# Nanobody replacements at the interface with a Pontibacillus competence protein

Target, a competence protein from Pontibacillus (possibly a single domain of it): MNKNNEILTLEKDIVTPSTMVLAPYHHEWYQATIIDRYAGEIYSEETTSKIIESSCLHWSSAPEGIRRAMRFQLGFHKKSPLAIQPELDLFGFPTISPEQFGCYWIFPRHVWKKGGDKNRSYIIFRNQVRMEFPISYYVLNKQYQRTCEIYFKYKMAIAEQ

Starting nanobody (VHH): QVQLVESGGGLVQAGGSLRLSCAASGRTSSLGTMGWFRQAQGKEREFVATISWGLPVEYYTNSVKGRFTISRDDATNTVYLQMNSLKPEDTAIYYCAAGEPTRRSYVYNPDSYDYWGQGTQVTVSS

This is the structural model for those sequences.
């Protein structure tokens, strides 16, 4: 138990509230990178999709985590934004369908500025990190707005309780 | 297995510009990040800027934001630091650094970088 828990807390490949981007990575054995507000880059041998699924299961009780992992899987062919853990403000959106290797996940809480054109987009995060994305600004902004809308709905529902 | 060679340092008047270059040779396909640190006399080596090798992401220390730009040329395995609006406080030895991907790469920490260049002096006069 303690050994397994220590291993999970030290080496678990999940997104956290400090994750700014979950990026695909082309390497011999690494498949993804977690771009963290504090740690910088955390390289993973897991795919971005597996990391998202594991994150859903990690941040919630087993019934809730399973439901969120299933919602991710049901949206696998789409660009569905995801509430991984609403109470920790852990919301993200994919840049393209998560079934595609080139899918990035972006976490809006860290976004300061965004822009771009018809072919490329960029984000400047609150800690001054700048990253470009291979999607149009229209797509990026639409996904951002959809995710913020979901965030707002969750926070309004919580406030009414 | 990676060698780094800096160039482009020198003396410049405040408000001026310099462009530093760092050419990587050897086993460059193993690199994850490449960037710049600097060390002013009497101070510890500090992070300036790093660019990811496999991702379109750049990192900057706060004091150089908006003035410095890091870029790379994959064909020549060269990283550039364009330094504009230079201030006397930017005076330092600038070191190129490169690191291989690891599970916990702290891009701001010199300990995450496996290879270092010899340094190039940048001096900004009033």
């Amino acid at each position: 138990m303690n050994k397994n828990n220590e291993i999970l807390t030290l080496e678990k490949d999940i997104v956290t509230p400090s994750t700014m981007v979950l990026a695909p990575y082309h390497h011999e054995w690494y498949q993804a990178t977690i771009i963290d507000r504090y740690a910088g880059e955390i390289y993973s041998e897991e795919t971005t999709s597996k990391i998202i699924e594991s994150s859903c299961l990690h941040w919630s009780s087993a019934p809730e985590g399973i439901r969120r992992a299933m919602r991710f899987q049901l949206g696998f062919h789409k660009k569905s934004p995801l509430a991984i853990q609403p109470e920790l403000d852990l919301f993200g959106f994919p840049t393209i369908s998560p079934e595609q290797f080139g899918c990035y996940w972006i976490f809006p809480r860290h976004v300061w500025k965004k822009g771009g054109d018809k072919n490329r987009s960029y984000i400047i995060f609150r800690n001054q990190v700048r990253m470009e994305f291979p999607i149009s600004y229209y797509v990026l902004n639409k996904q951002y707005q959809r995710t913020c809308e979901i965030y707002f709905k969750y926070k309004m529902a919580i406030a009414e309780q | 297995q990676v060698q780094l060679v800096e160039s482009g340092g020198g003396l410049v008047q405040a408000g001026g510009s310099l462009r530093l270059s760092c050419a990587a040779s050897g086993r460059t396909s193993s690199l994850g990040t490449m960037g710049w640190f600097r060390q002013a006399q009497g101070k510890e080596r500090e992070f300036v800027a790093t660019i990811s090798w496999g991702l379109p992401v750049e990192y900057y220390t706060n004091s150089v934001k908006g003035r410095f730009t890091i870029s790379r040329d994959d064909a020549t395995n060269t990283v550039y630091l364009q330094m504009n609006s230079l201030k006397p406080e930017d005076t330092a030895i600038y070191y190129c650094a490169a690191g291989e991907p690891t599970r916990r790469s702290y891009v701001y920490n010199p300990d995450s970088y496996d290879y270092w260049g010899q340094g190039t002096q940048v001096t900004v006069s009033s």

The site centred on target strands containing E41 to Y43 and Q128 to M131, bordered by A23, Y25, Y30, T33, I35 and the loop around A39. The nanobody's CDR2 lay along target R130 to E132 and also reached E41, while CDR3 ran from A39 to Y43 and formed a salt bridge with target D13. Numbering is sequential along each chain and follows no antibody scheme.

All structures and outcomes were computed, and none was tested by experiment. Each round made replacements in the template, the highest-ranking nanobody up to that point, and was compared with it.

## CDR1 and CDR3 beside target Y43

Round 1 combined G32S and S105P. G32 in CDR1 had only grazed target Y25 and Y43, while S105 in CDR3 had made a backbone hydrogen bond with target E41. The pair ranked lower and was dropped. S32 hydrogen-bonded to target Y43, and P105 rested against target E41, I42 and Y43, but the backbone bond disappeared. Proline has no amide hydrogen to donate, a plausible cause, although the two replacements were not separated.

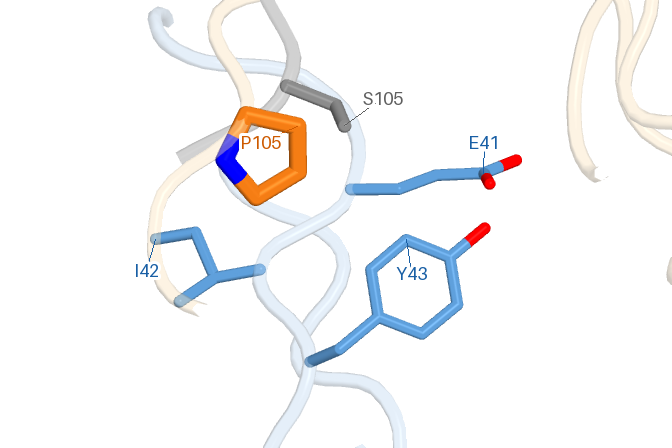
S105P near target E41, I42 and Y43, with the old side chain in gray, the new one in orange and target residues in blue. Dashes in these pictures mark polar contacts in a single prediction; the text goes by what most predictions agree on, which may be fewer bonds.

Round 2 paired T33V with S105L. The binder's T33 had scarcely reached target E41 and Y43, and S105 had its backbone bond to E41. This design ranked higher and became the template. V33 remained peripheral, whereas L105 kept the bond and packed against target Y43, with which binder R103 gained a backbone hydrogen bond. Covering an aromatic ring with leucine may have helped, but neither replacement could be credited alone.

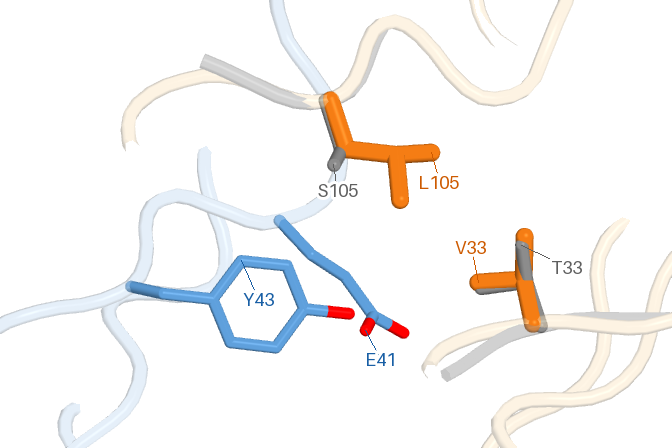
S105L and T33V beside target E41 and Y43.

## CDR2 along the target strand, and position 105

Round 3 introduced P56Y, where the proline had lain against target E132 and shared a backbone hydrogen bond with it. The replacement was expected to help and was carried forward. Y56 made the same contacts, so these did not explain the gain. Nearby, binder E58 acquired packing and a salt bridge with target R130, despite approaching the like-charged E132, and binder S52 lost its bond to target E41. Removing proline may have let the loop settle differently.

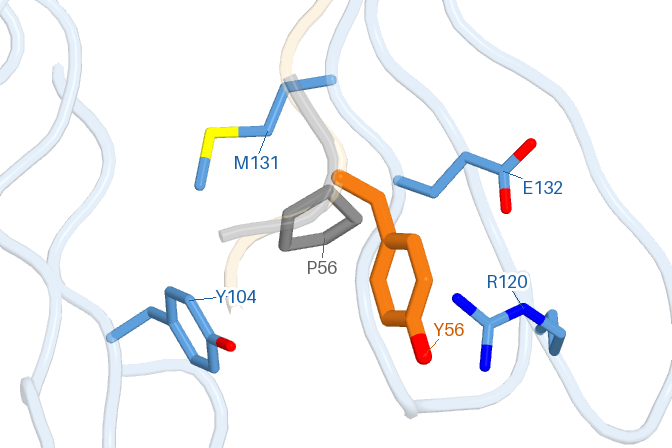
P56Y with target Y104, R120, M131 and E132.

In round 4, E58A shortened the glutamate that engaged target R130 through backbone, packing and charge. The variant ranked below the template. Alanine retained only the backbone bond, suggesting that the side chain's pairing with arginine had been worth more than the cost of lying near target E132.

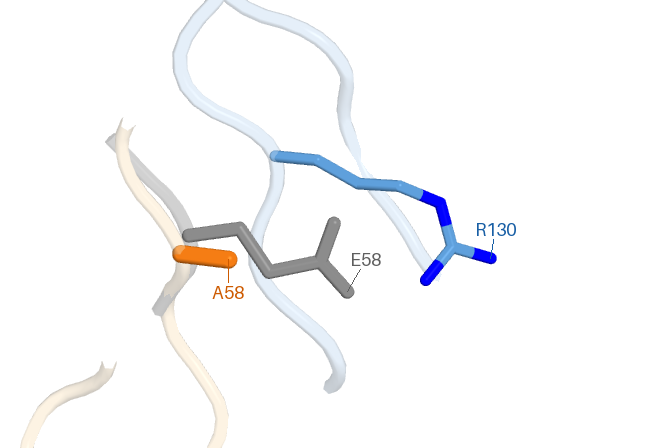
E58A opposite target R130.

Round 5 made V57Q, replacing a valine that sat against target M131. The design ranked far lower. Its pose was too uncertain for new contacts to be assigned. A longer, polar side chain may have been poorly suited to the space beside the nonpolar methionine.

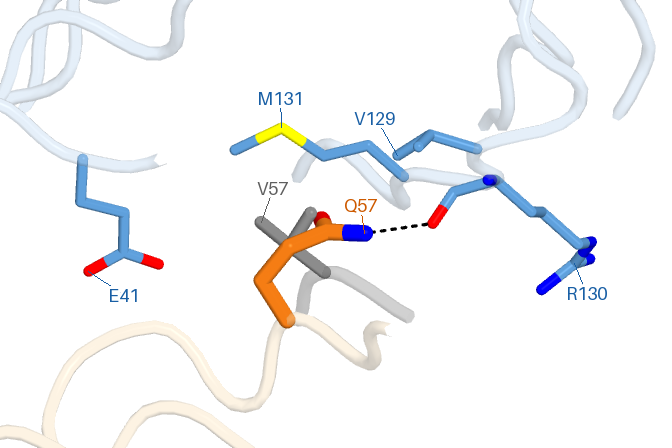
V57Q among target E41, V129, R130 and M131.

Round 6 combined Y56R and L105R. Y56 had contacted target E132, and L105 had bonded to the backbone of target E41 while covering Y43. Together they were expected to hurt greatly. Both arginines preserved the backbone bonds, but the packing at both positions was lost, and R56 came close to the positive target R120. Repulsion and lost packing could each have contributed.

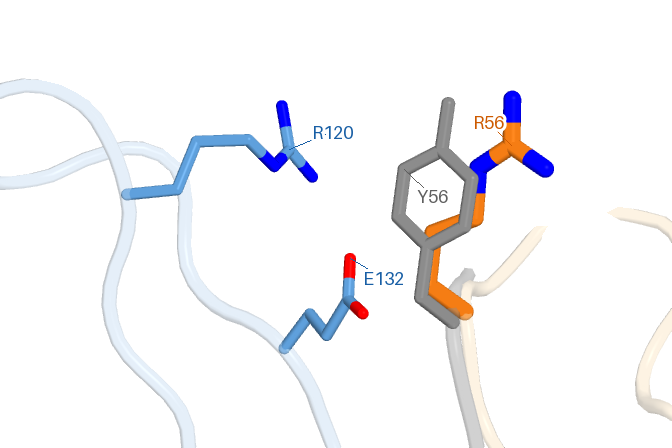
Y56R near target R120 and E132.

Round 7 tested Y59G. The tyrosine had hydrogen-bonded to target E41 and packed against both E41 and V129. A large fall in rank followed. Glycine held no consistent contact with the target, so this position probably needed a side chain long enough to reach both strands.

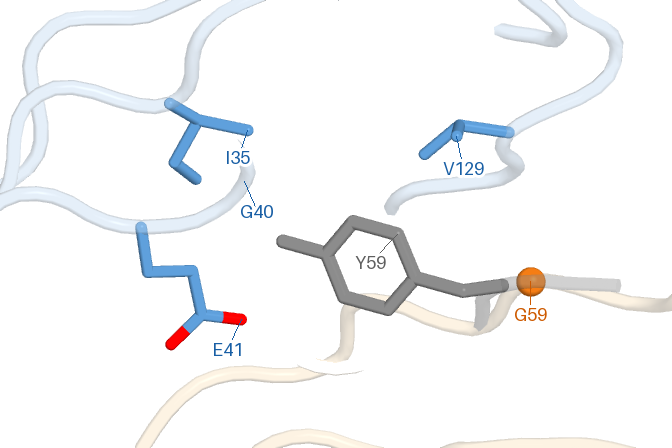
Y59G with target I35, G40, E41 and V129.

In round 8, L105M exchanged the leucine that lay on target Y43 and bonded to the E41 backbone. The ranking was essentially unchanged, and leucine stayed. Methionine maintained both interactions and also leaned on target E41, which suggested that either nonpolar side chain could serve.

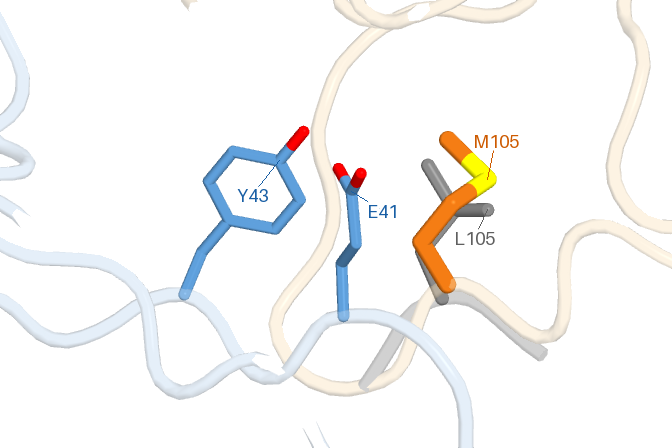
L105M beside target E41 and Y43.

Round 9 made E58H, at the glutamate salt-bridged to target R130. This replacement was expected to hurt. Histidine kept the backbone bond without the packing or the salt bridge, and binder K65 lost a hydrogen bond to the backbone of target N127. Taken with alanine, the result pointed to a preference for negative charge opposite R130.

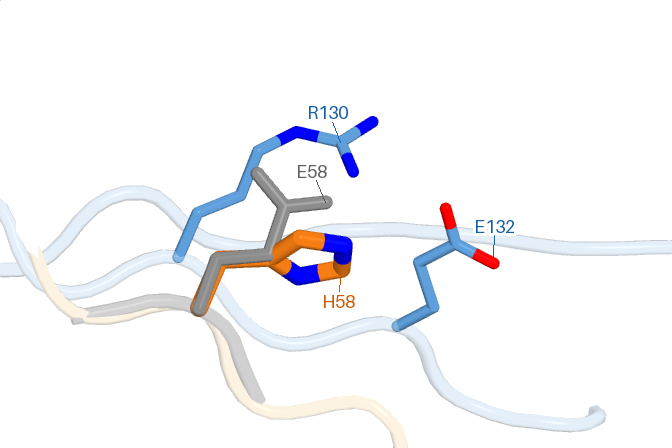
E58H near target R130 and E132.

Round 10 introduced Y56T in place of the tyrosine bordering target E132. The threonine design ranked lower. It kept both the backbone bond and the packing, although binder R103 lost a hydrogen bond to the backbone of target E11. The local contacts offered no clear reason for tyrosine's advantage.

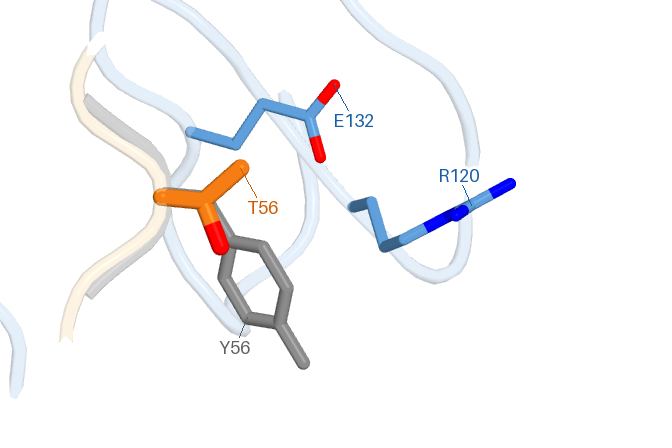
Y56T near target R120 and E132.

In round 11, V57I enlarged the valine resting on target M131 by one carbon. The template ranked above this variant. Isoleucine reached target I35 as well as M131, but binder E58 no longer packed against target R130. Even a little extra bulk may have shifted the neighbouring residue, offsetting the added nonpolar contact.

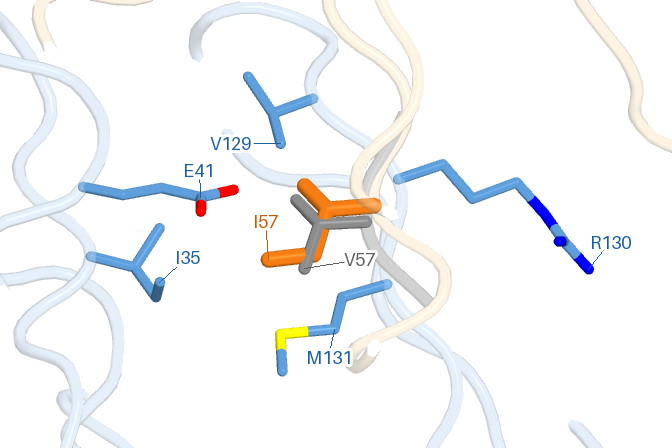
V57I with target I35, E41, V129, R130 and M131.

## The loops around target Y30 and A39 to Y43

Round 12 made Y106R, where the tyrosine had rested on target A39. The replacement was expected neither to help nor to hurt, and was not kept. Arginine hardly met A39, while binder V107 gained contact with target E41. The tyrosine's packing therefore seemed to contribute little.

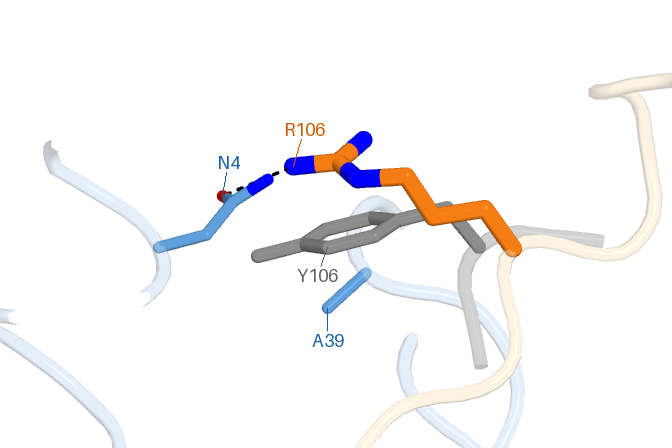
Y106R with target N4 and A39.

Round 13 tested T102G at a threonine that only brushed target Y30 and Y43. It ranked lower than the template. Glycine was equally marginal, but the adjacent binder R103 lost hydrogen bonds involving target E11 and Y30. The threonine may have steadied CDR3, a role that flexible glycine would fill poorly.

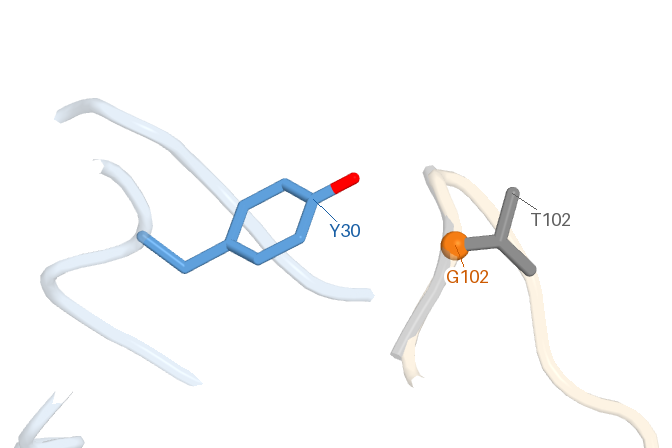
T102G near target Y30.

In round 14, Y59R replaced the tyrosine that bonded to target E41 and packed on E41 and V129. The two designs ranked about level, so the template was unchanged. Arginine preserved the packing and formed a salt bridge with E41. Unlike glycine, it offered both length and a polar tip, apparently enough to stand in for tyrosine.

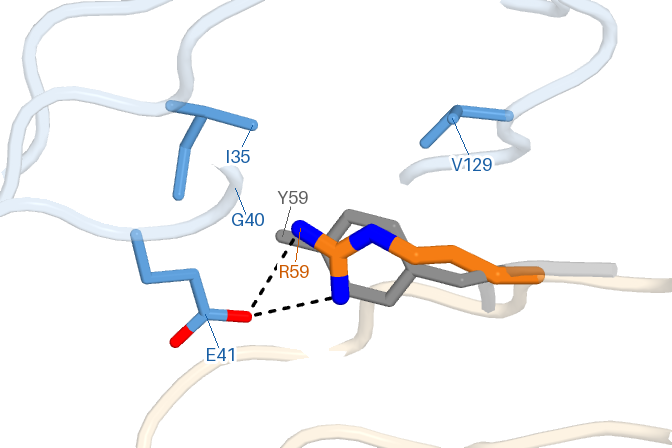
Y59R with target I35, G40, E41 and V129.

Round 15 made L105R alone, removing the leucine that covered target Y43 and bonded to the E41 backbone. This was expected to hurt. Arginine kept the backbone bond but gave up the Y43 packing that leucine and methionine shared, a likely reason for the decline. The fall was smaller than in round 6, implying that Y56R had added a penalty there.

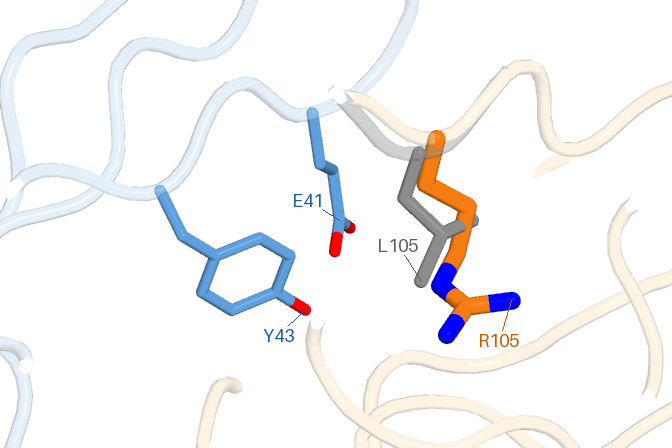
L105R beside target E41 and Y43.

Round 16 introduced G32Y, at a glycine just within reach of target Y25, E41 and Y43. The result ranked far below the template. The new ring packed against target Y25 and Y43, but binder P101 lost contact with Y43 and binder Y56 lost its backbone bond to target E132. The tyrosine probably crowded a space that the other loops needed in order to seat themselves.

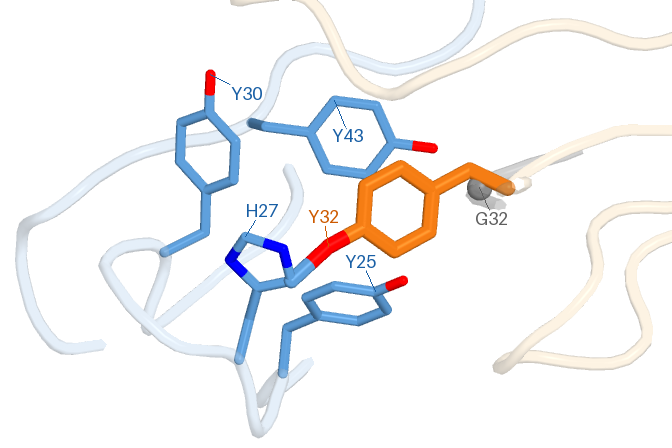
G32Y among target Y25, H27, Y30 and Y43.

Round 17 made P101F, where proline had packed against target Y25, Y30 and Y43. The variant ranked higher and was adopted as the template. F101 lay against target Y30 and Y43, while binder L55 took up contact with Y25. Binder S52 regained its bond to target E41, and binder Y60 formed a backbone bond with target Q128, although the bonds from Y56 to target E132 and from K65 to target N127 were lost. Phenylalanine plausibly suited the aromatic surface, but the wider adjustment may also have mattered.

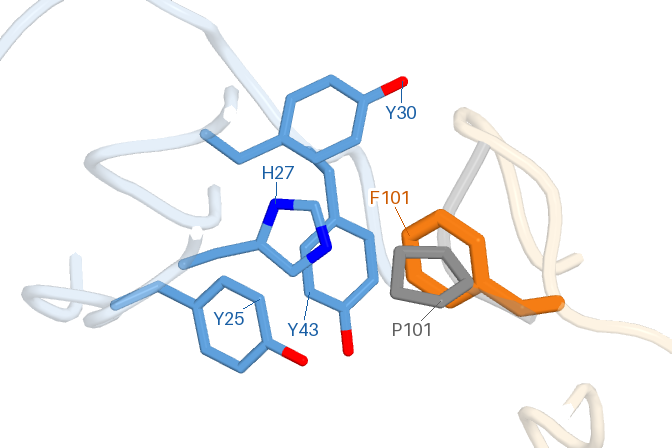
P101F among target Y25, H27, Y30 and Y43.

In round 18, V57N put an amide in place of the valine against target M131. The design ranked lower. Asparagine hydrogen-bonded to target E41 and left M131, and binder E58 lost its backbone bond, packing and salt bridge with target R130. The polar group appeared to draw CDR2 away from that strand.

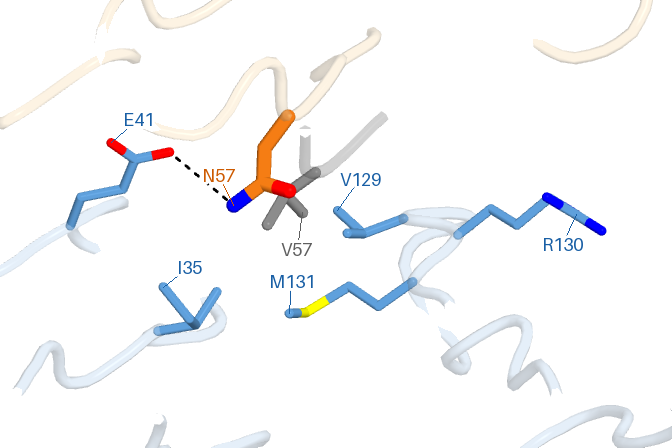
V57N with target I35, E41, V129, R130 and M131.

## The assembled interface

The best design came from round 17 and carried T33V, P56Y, P101F and S105L. It ranked far above the starting nanobody, and its interface was predicted with confidence.

Final nanobody: QVQLVESGGGLVQAGGSLRLSCAASGRTSSLGVMGWFRQAQGKEREFVATISWGLYVEYYTNSVKGRFTISRDDATNTVYLQMNSLKPEDTAIYYCAAGEFTRRLYVYNPDSYDYWGQGTQVTVSS

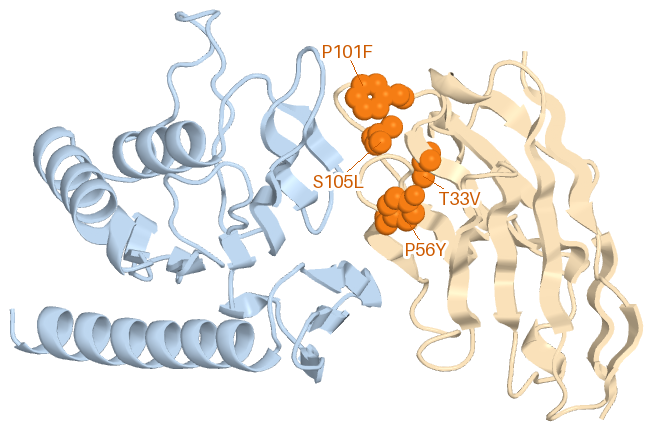
The whole final complex, with the target in pale blue, the binder in pale orange and side chains that differ from the start as orange spheres.

## What the target wants from a binder

The predictions favored backbone hydrogen bonds along two target strands, at Q128 and R130 and at E41 and Y43, supported by well-fitted side chains. In CDR2, they favored a compact nonpolar valine at binder position 57 against target M131, glutamate at 58 opposite target R130, and a long side chain with a polar tip, tyrosine or arginine, at 59 to reach target E41 and V129. Tyrosine was preferred at 56, for reasons the contacts left unclear.

In CDR3, they favored phenylalanine at 101 against target Y30 and Y43, and leucine or methionine at 105 over Y43. Binder R103, which paired with target D13, was never varied, while position 106 tolerated arginine.

The changes predicted to be worth avoiding were bulk at binder position 32, polar or larger residues at 57, loss of the acid at 58, glycine at 59 or 102, and arginine at 105 and probably at 56. Proline at 105 was also suspect, though tested only in a pair. A new contact was no guarantee of a higher rank, particularly when existing contacts were lost alongside it.